Client: The target is the Skp1-related protein from Acrobeloides nanus, with this sequence: MAAENINVASSSTELNDQDVVITTNDNRNFTVKILVARVSKTINNMIQDLGDGLDLSSGIPLPNVDGPIFEKVLEWCEEHKNAPEIKVEQDPHTRERKWFTMTEWEEEYFRKYLSNLWDLAMAANYLEIPSLYYYTCQKLAERIKGRTPEQIREMFGIEDDLTEEEKAEIRRTNVWCTY

The starting minibinder is: NKDKFKILVEILIMLADFGDNEAVDSMIAIIQEMFYKKSEGEAIKEILQGIKNEKDPEKREKLIEQLIEIIKK

Modelled complex:
Amino acid sequence: MAAENINVASSSTELNDQDVVITTNDNRNFTVKILVARVSKTINNMIQDLGDGLDLSSGIPLPNVDGPIFEKVLEWCEEHKNAPEIKVEQDPHTRERKWFTMTEWEEEYFRKYLSNLWDLAMAANYLEIPSLYYYTCQKLAERIKGRTPEQIREMFGIEDDLTEEEKAEIRRTNVWCTY
Amino acid sequence: NKDKFKILVEILIMLADFGDNEAVDSMIAIIQEMFYKKSEGEAIKEILQGIKNEKDPEKREKLIEQLIEIIKK
Repeated sequence: MAAENINVASSSTELNDQDVVITTNDNRNFTVKILVARVSKTINNMIQDLGDGLDLSSGIPLPNVDGPIFEKVLEWCEEHKNAPEIKVEQDPHTRERKWFTMTEWEEEYFRKYLSNLWDLAMAANYLEIPSLYYYTCQKLAERIKGRTPEQIREMFGIEDDLTEEEKAEIRRTNVWCTY
Repeated sequence: NKDKFKILVEILIMLADFGDNEAVDSMIAIIQEMFYKKSEGEAIKEILQGIKNEKDPEKREKLIEQLIEIIKK
């Protein structure tokens, strides 16, 4: 039992203890252990594809994520750096998908960042962080249960993305009014 | 808007799996509003209703692929 832990730790520790610099779209630099950064499959692929012979201090750009959201993403990655990959499971008889059971830490994380759930889901999707993506989507689903379409639109700010001109154009074109 | 759409579809799938059909219908309405063309809107609505009712993961995956193909156009 002890020997396997020692061997795995020495190999993973050498690469995973190295730092990578990540630059968000507001030009903030984050120095992050590879063990933490690799929770993002997008960042991990960048490191793996270019890691040999690449200066990891040069800054991996994230053009679609700002610093404030990336701070929250890193908090999740730090907690989950040693977690197994998430499994989306169905009951084989009912084919119903199981709710994920959140830890106390995860519940507090989403309570703390309740106003950021939409942005977190978008960042988790872009960065390919399945645990954050699915757990954030589940938290969003919990919040919309029992809500009217109007309440859901307000909650997510979805209608702010369509101008009155765009809505009027939909009504005027040959693609009428099923919206 | 593509990223918002993907997230909304994932939420829809979770709500459908938990049996909250009113919330799923609300999500379908919201997603349909995100599109400009009537013909695309009807196709999207039909595919989303299919996703709501489909329990087979392989068939649901095919419906999701059809949906993504429509959105890319």

Consultant: Every structure and outcome here is a computed prediction, not a laboratory measurement.

Client: Is the M14W/S26H variant expected to keep, gain or lose binding to the target?

Consultant: It is likely to gain binding. In the binder's first helix, Met14 lies against target Tyr134, Cys137 and Gln138. The broader tryptophan trades Tyr134 for Arg97, Trp99 and Phe100, bridging a target helix and loop. In the second helix, His26 keeps the serine's contact with target Pro149 and adds a hydrogen bond to the Arg147 backbone. Either could help, and both enter the baseline.

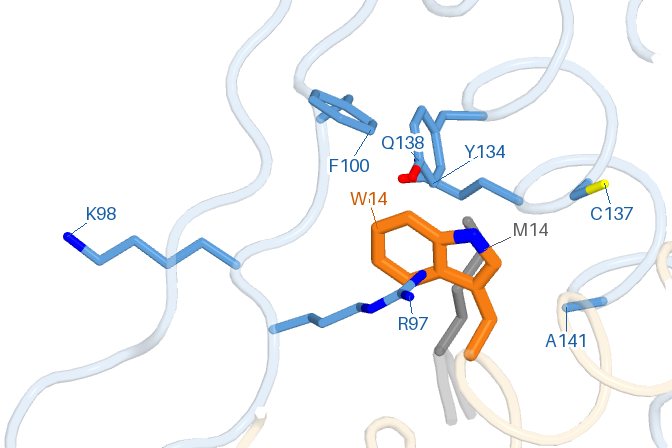
M14W near target Arg97, Phe100, Cys137 and Gln138, with the old side chain gray, the new one orange and target residues blue. These views use one predicted model apiece and draw its polar contacts as dashes; only those that persist from model to model count as bonds in the text.

Client: Does I13Y/P57R reduce how well the binder holds onto the target?

Consultant: Yes, the predicted hold is reduced. Tyr13 rests on target Arg97 just as the isoleucine does. In the fourth helix, Pro57 only grazes target Gln90 and Arg95, whereas arginine hydrogen-bonds to the Arg95 backbone but brings positive charge close to Arg97. That repulsion may outweigh the new bond. The baseline stands.

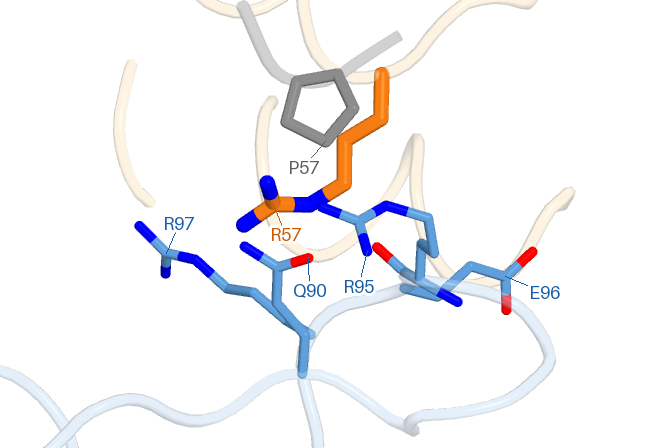
P57R near target Gln90, Arg95 and Arg97, with the old binder laid onto the new pose.

Client: Does K4A/E10R weaken or strengthen the binder's grip?

Consultant: It weakens the predicted grip severely, leaving no reliable bound arrangement. In the baseline, binder Lys4 lies against target Trp118 and Met122, while Glu10 forms a salt bridge with target Arg97 and touches Tyr133, Tyr134 and Cys137. Alanine removes most of one side chain, and arginine reverses the charge facing Arg97. The reversal is a plausible culprit, though the two effects cannot be separated.

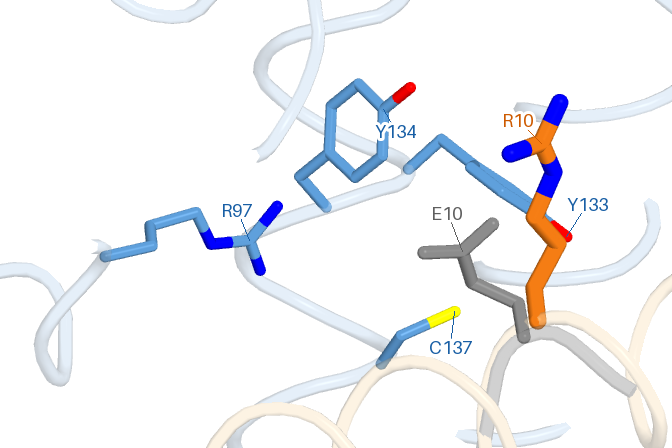
E10R with target Arg97, Tyr133, Tyr134 and Cys137.

Client: How does H26W/Y36V change affinity for the target?

Consultant: It probably lowers it, by the prediction. Trp26 retains target Pro149 and reaches Arg171, but gives up the histidine's hydrogen bond to the Arg147 backbone. In a binder loop, Tyr36 touches target Ile170, while the shorter valine finds no lasting partner. Either loss could matter, and neither mutation is kept.

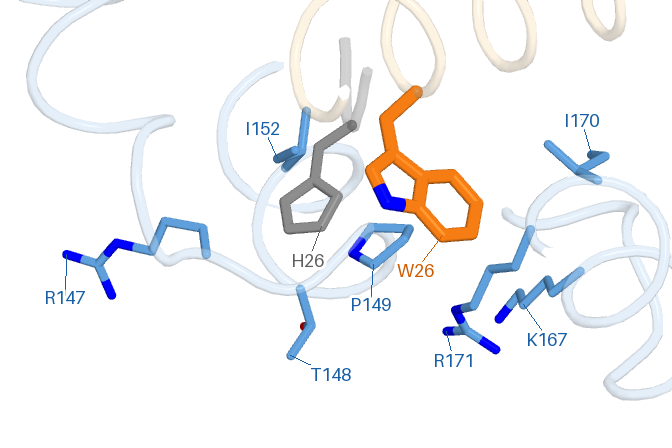
H26W near target Arg147, Pro149 and Arg171.

Client: Should I expect I11H to keep, gain or lose binding?

Consultant: It is predicted to lose binding heavily, and the binder no longer settles convincingly on the target. Binder Ile11 sits in a hydrophobic pocket lined by target Cys137, Leu140, Ala141 and Phe156. A polar histidine ring would probably be buried there without hydrogen-bond partners, and its flat shape may fit poorly. As this is a lone mutation, it marks Ile11 as an anchor.

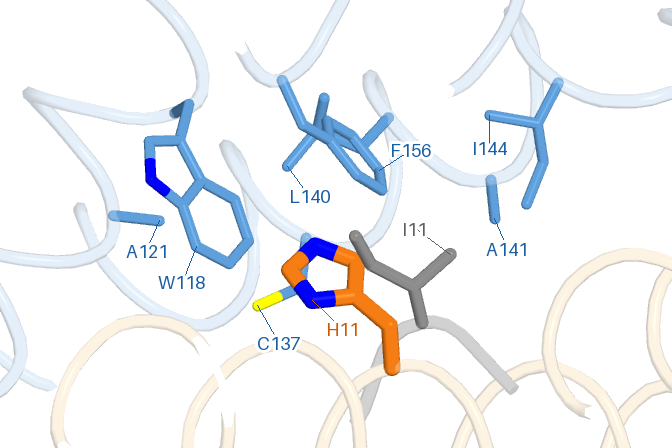
I11H among target Cys137, Leu140, Ala141 and Phe156.

Client: Does F18L loosen the hold on the target?

Consultant: No, the modelled hold is essentially unaffected. Binder Phe18, in the first helix, leans on target Trp99, and leucine does the same. A sizeable hydrophobic side chain seems sufficient here, with or without a ring. With nothing gained, the baseline keeps Phe18.

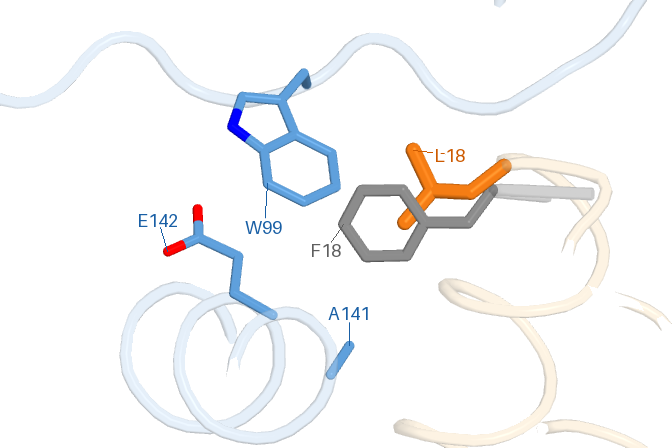
F18L beside target Trp99.

Client: Is the grip weaker or stronger with E10D/E33R?

Consultant: It is predicted to be weaker. Binder Asp10 preserves the salt bridge to target Arg97 and hydrogen-bonds to Tyr133, but the shorter side chain no longer reaches Tyr134 or Cys137. In the second helix, Glu33 pairs with target Arg153, and arginine replaces that attraction with neighboring positive charges. Binder Ile30 also loses touch with Arg153. Both mutations have plausible costs, and both are dropped.

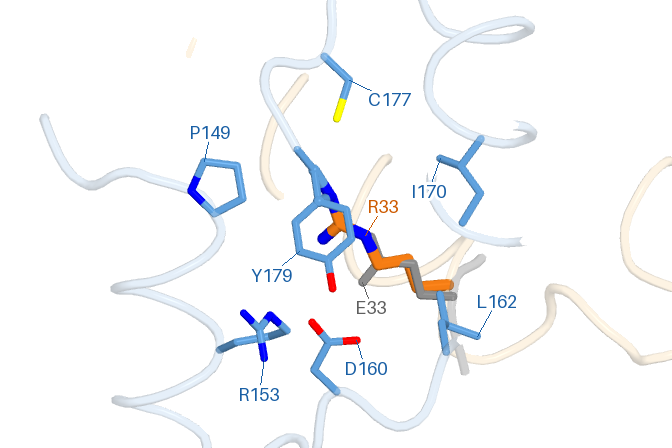
E33R near target Arg153, Leu162, Ile170 and Tyr179.

Client: What does F18L/D25F do to affinity?

Consultant: It lowers predicted affinity sharply. Leu18 still meets target Trp99, and F18L is neutral alone, so suspicion falls on D25F, at least in this pairing. Binder Asp25 lies against target Trp176 and hydrogen-bonds to it through the backbone, while phenylalanine keeps the contact without the bond. Binder Ile11 and Leu15 also part from target Phe156 and Ile144, respectively, suggesting that the extra bulk shifts how the binder sits.

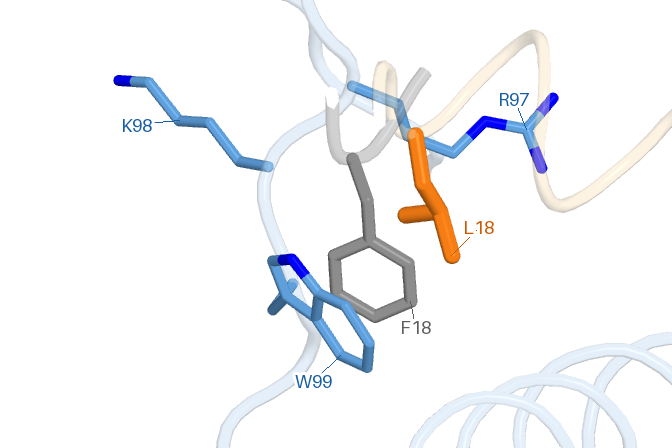
F18L near target Arg97, Lys98 and Trp99, with the old binder laid onto the new pose.

Client: Is K4Q/L8F expected to keep, gain or lose binding?

Consultant: It is likely to keep it, so the baseline is unchanged. Binder Gln4 covers target Trp118 and Met122 as lysine does, suggesting that side-chain length matters more here than charge. One helical turn along, Phe8 occupies the leucine's hydrophobic patch of target Trp118, Phe156 and Ile158 without finding new partners.

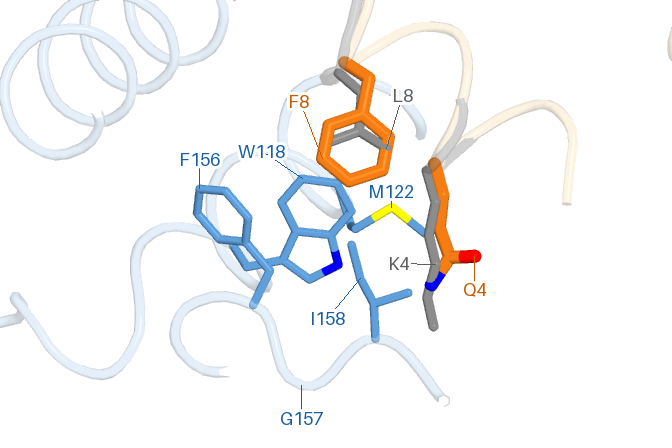
K4Q/L8F near target Trp118, Met122, Phe156 and Ile158.

Client: Does D17Y/D56L reduce the binder's hold?

Consultant: No, the computed hold stays about the same. Tyr17 remains against target Glu96 and Arg97 but lacks the aspartate's hydrogen bond to the Arg97 backbone. Leu56, in a binder loop, gives up the salt bridge to target Arg95. New contacts from binder Asp25 and His26 to the target's C-terminal tail may compensate. Neither mutation is carried forward.

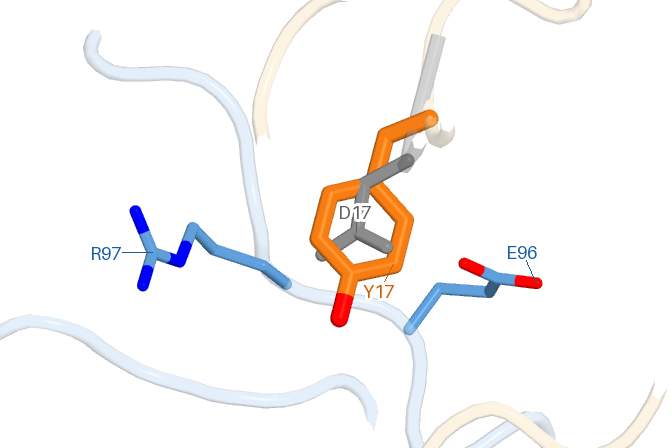
D17Y beside target Glu96 and Arg97.

Client: Does D17G/K52R weaken or strengthen the grip?

Consultant: It strengthens the predicted grip. Glycine sheds Asp17's hydrogen bond and only brushes the target loop around Arg97, but it also removes a negative charge beside target Glu96. Nearby, binder Trp14 gains a backbone hydrogen bond to target Trp99 and contact with Tyr134. In the third helix, Lys52 has no consistent partner, whereas arginine lies against target Trp176, a pairing that suits its flat, charged tip. The credit cannot be divided, and both join the baseline.

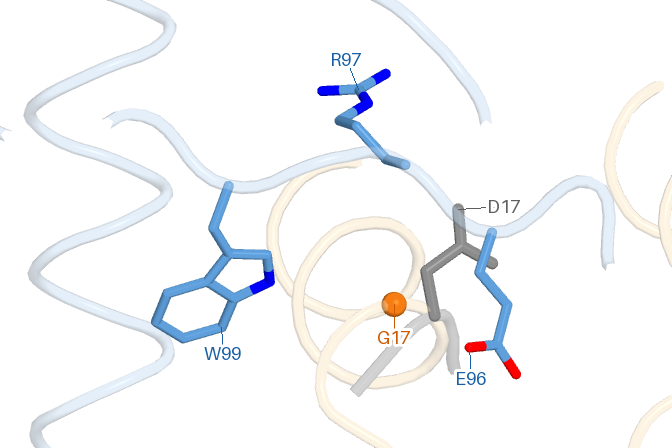
D17G near target Glu96, Arg97 and Trp99.

Client: How does A16F change affinity?

Consultant: It raises the predicted affinity, and Phe16 joins the baseline. The local contacts do not explain why, since alanine and phenylalanine alike only skim target Glu96. Elsewhere, binder Trp14, Gln32 and Glu33 pick up target Ala141, Ile170 and Lys167, respectively, while other contacts fade, including Trp14's bond to Trp99. The ring may act indirectly, by adjusting how the binder's helices sit.

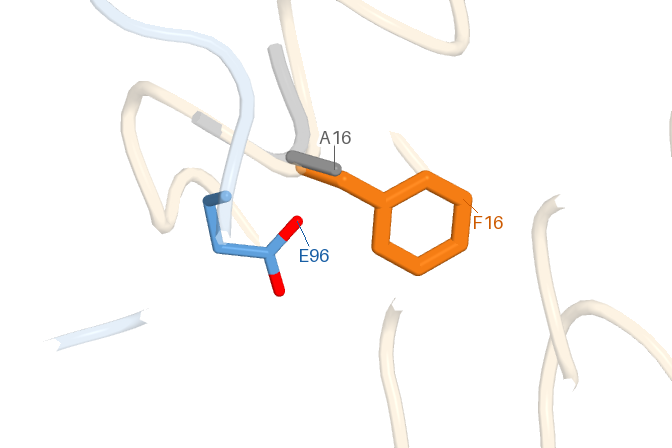
A16F beside target Glu96.

Client: Would L8V/E10Q keep, gain or lose binding?

Consultant: It is predicted to lose binding. Binder Val8 still touches target Trp118 but falls short of Phe156 and Ile158, which both leucine and phenylalanine reach. Gln10 turns the salt bridge with target Arg97 into a neutral hydrogen bond and loses Tyr134. An underfilled patch and a missing charge could each contribute, so Leu8 and Glu10 stay.

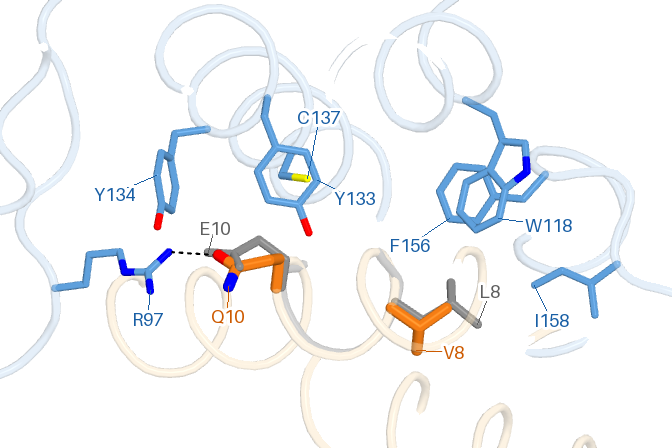
L8V/E10Q near target Arg97, Trp118, Tyr134, Phe156 and Ile158.

Client: Does I13A/I30L reduce how well the binder holds on?

Consultant: No, the predicted hold is about equal. Binder Ala13 retains only a trace of the isoleucine's contact with target Arg97. In the second helix, Leu30 keeps target Ile152 and Arg153 but leaves Pro149. Binder Ile11 regains target Cys137, and Trp14 exchanges some partners for others. The changes appear to balance, and the baseline stands.

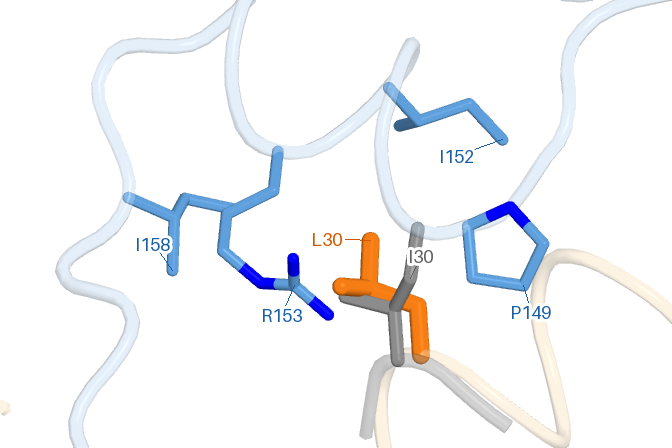
I30L near target Pro149, Ile152 and Arg153.

Client: Does G17A/I30L weaken or strengthen the grip?

Consultant: It strengthens it in the prediction, and both mutations are kept. Binder Ala17 sets a methyl group against target Arg97, which glycine hardly reaches, and alanine generally stabilizes a helix better. Leu30 again meets target Ile152 and Arg153, while binder His26 gains target Thr148 and Glu33 hydrogen-bonds to Tyr179. Since I30L brings no gain alongside I13A, G17A is a tempting explanation, but no variant isolates it.

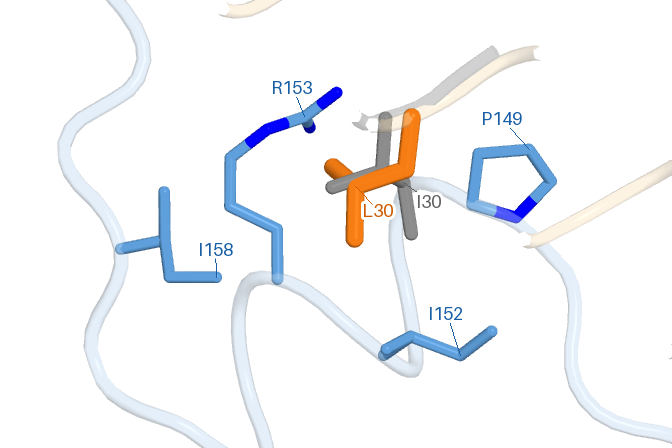
I30L with target Pro149, Ile152, Arg153 and Ile158.

Client: How does W14F/M27R affect affinity?

Consultant: It lowers predicted affinity greatly. Binder Phe14 keeps most of the tryptophan's neighbors and forms a backbone hydrogen bond to target Trp99, but loses Ala141 and the bond to the Tyr134 backbone. Met27 lightly touches target Ile144 and Ile152, and arginine puts a charge against the hydrophobic Ile152. Binder Leu8 and Ile11 both leave target Phe156, so either mutation, or both, may unseat the first helix. Neither is kept.

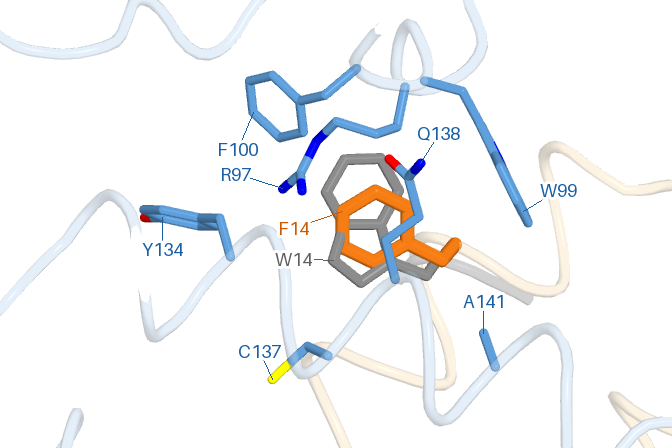
W14F among target Trp99, Phe100, Tyr134 and Ala141.

Client: Is I7V expected to keep, gain or lose binding?

Consultant: It is likely to keep it. Binder Val7 meets target Trp118, Ala121 and Met122, just as isoleucine does, so this hydrophobic site seems to tolerate one carbon fewer. The baseline retains Ile7.

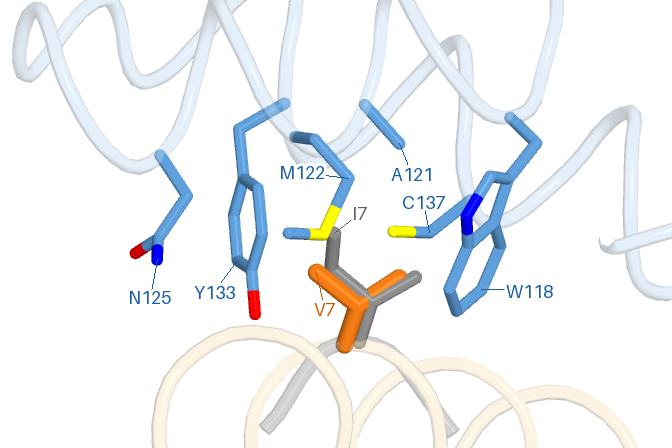
I7V near target Trp118, Ala121 and Met122.

Client: Which design comes out best overall?

Consultant: The baseline carrying M14W/A16F/D17A/S26H/I30L/K52R, which has a confidently modelled interface and is predicted to bind far better than the start. Its sequence is: NKDKFKILVEILIWLFAFGDNEAVDHMIALIQEMFYKKSEGEAIKEILQGIRNEKDPEKREKLIEQLIEIIKK

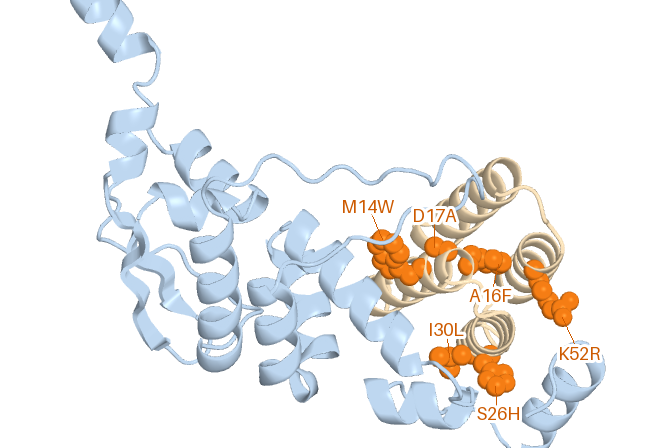
The whole final complex, with the target pale blue, the binder pale orange and the side chains that differ from the start as orange spheres.

Client: What does this target want from a binder?

Consultant: The predictions favor a hydrophobic face on the binder's first helix. Ile11 fills the pocket around target Leu140 and Phe156, and Trp14 spans from the Trp99 loop to Tyr134 and Ala141. Position 8 appears to need the reach of leucine or phenylalanine, while position 7 accepts valine and position 18 leucine. A small alanine suits position 17, and Phe16 helps for unclear reasons.

Around that core, the predictions favor binder Glu10 and Glu33 opposite target Arg97 and Arg153, His26 bonding to the Arg147 backbone, Tyr36 against Ile170, and Asp25 and Arg52 against Trp176. Much of this rests on paired mutations, so individual contributions are uncertain. They disfavor histidine at position 11 most clearly, and caution against positive charge facing the target's arginines, a charge at position 27, a bulky ring at 25, and shorter side chains at 8, 10, 14 or 36.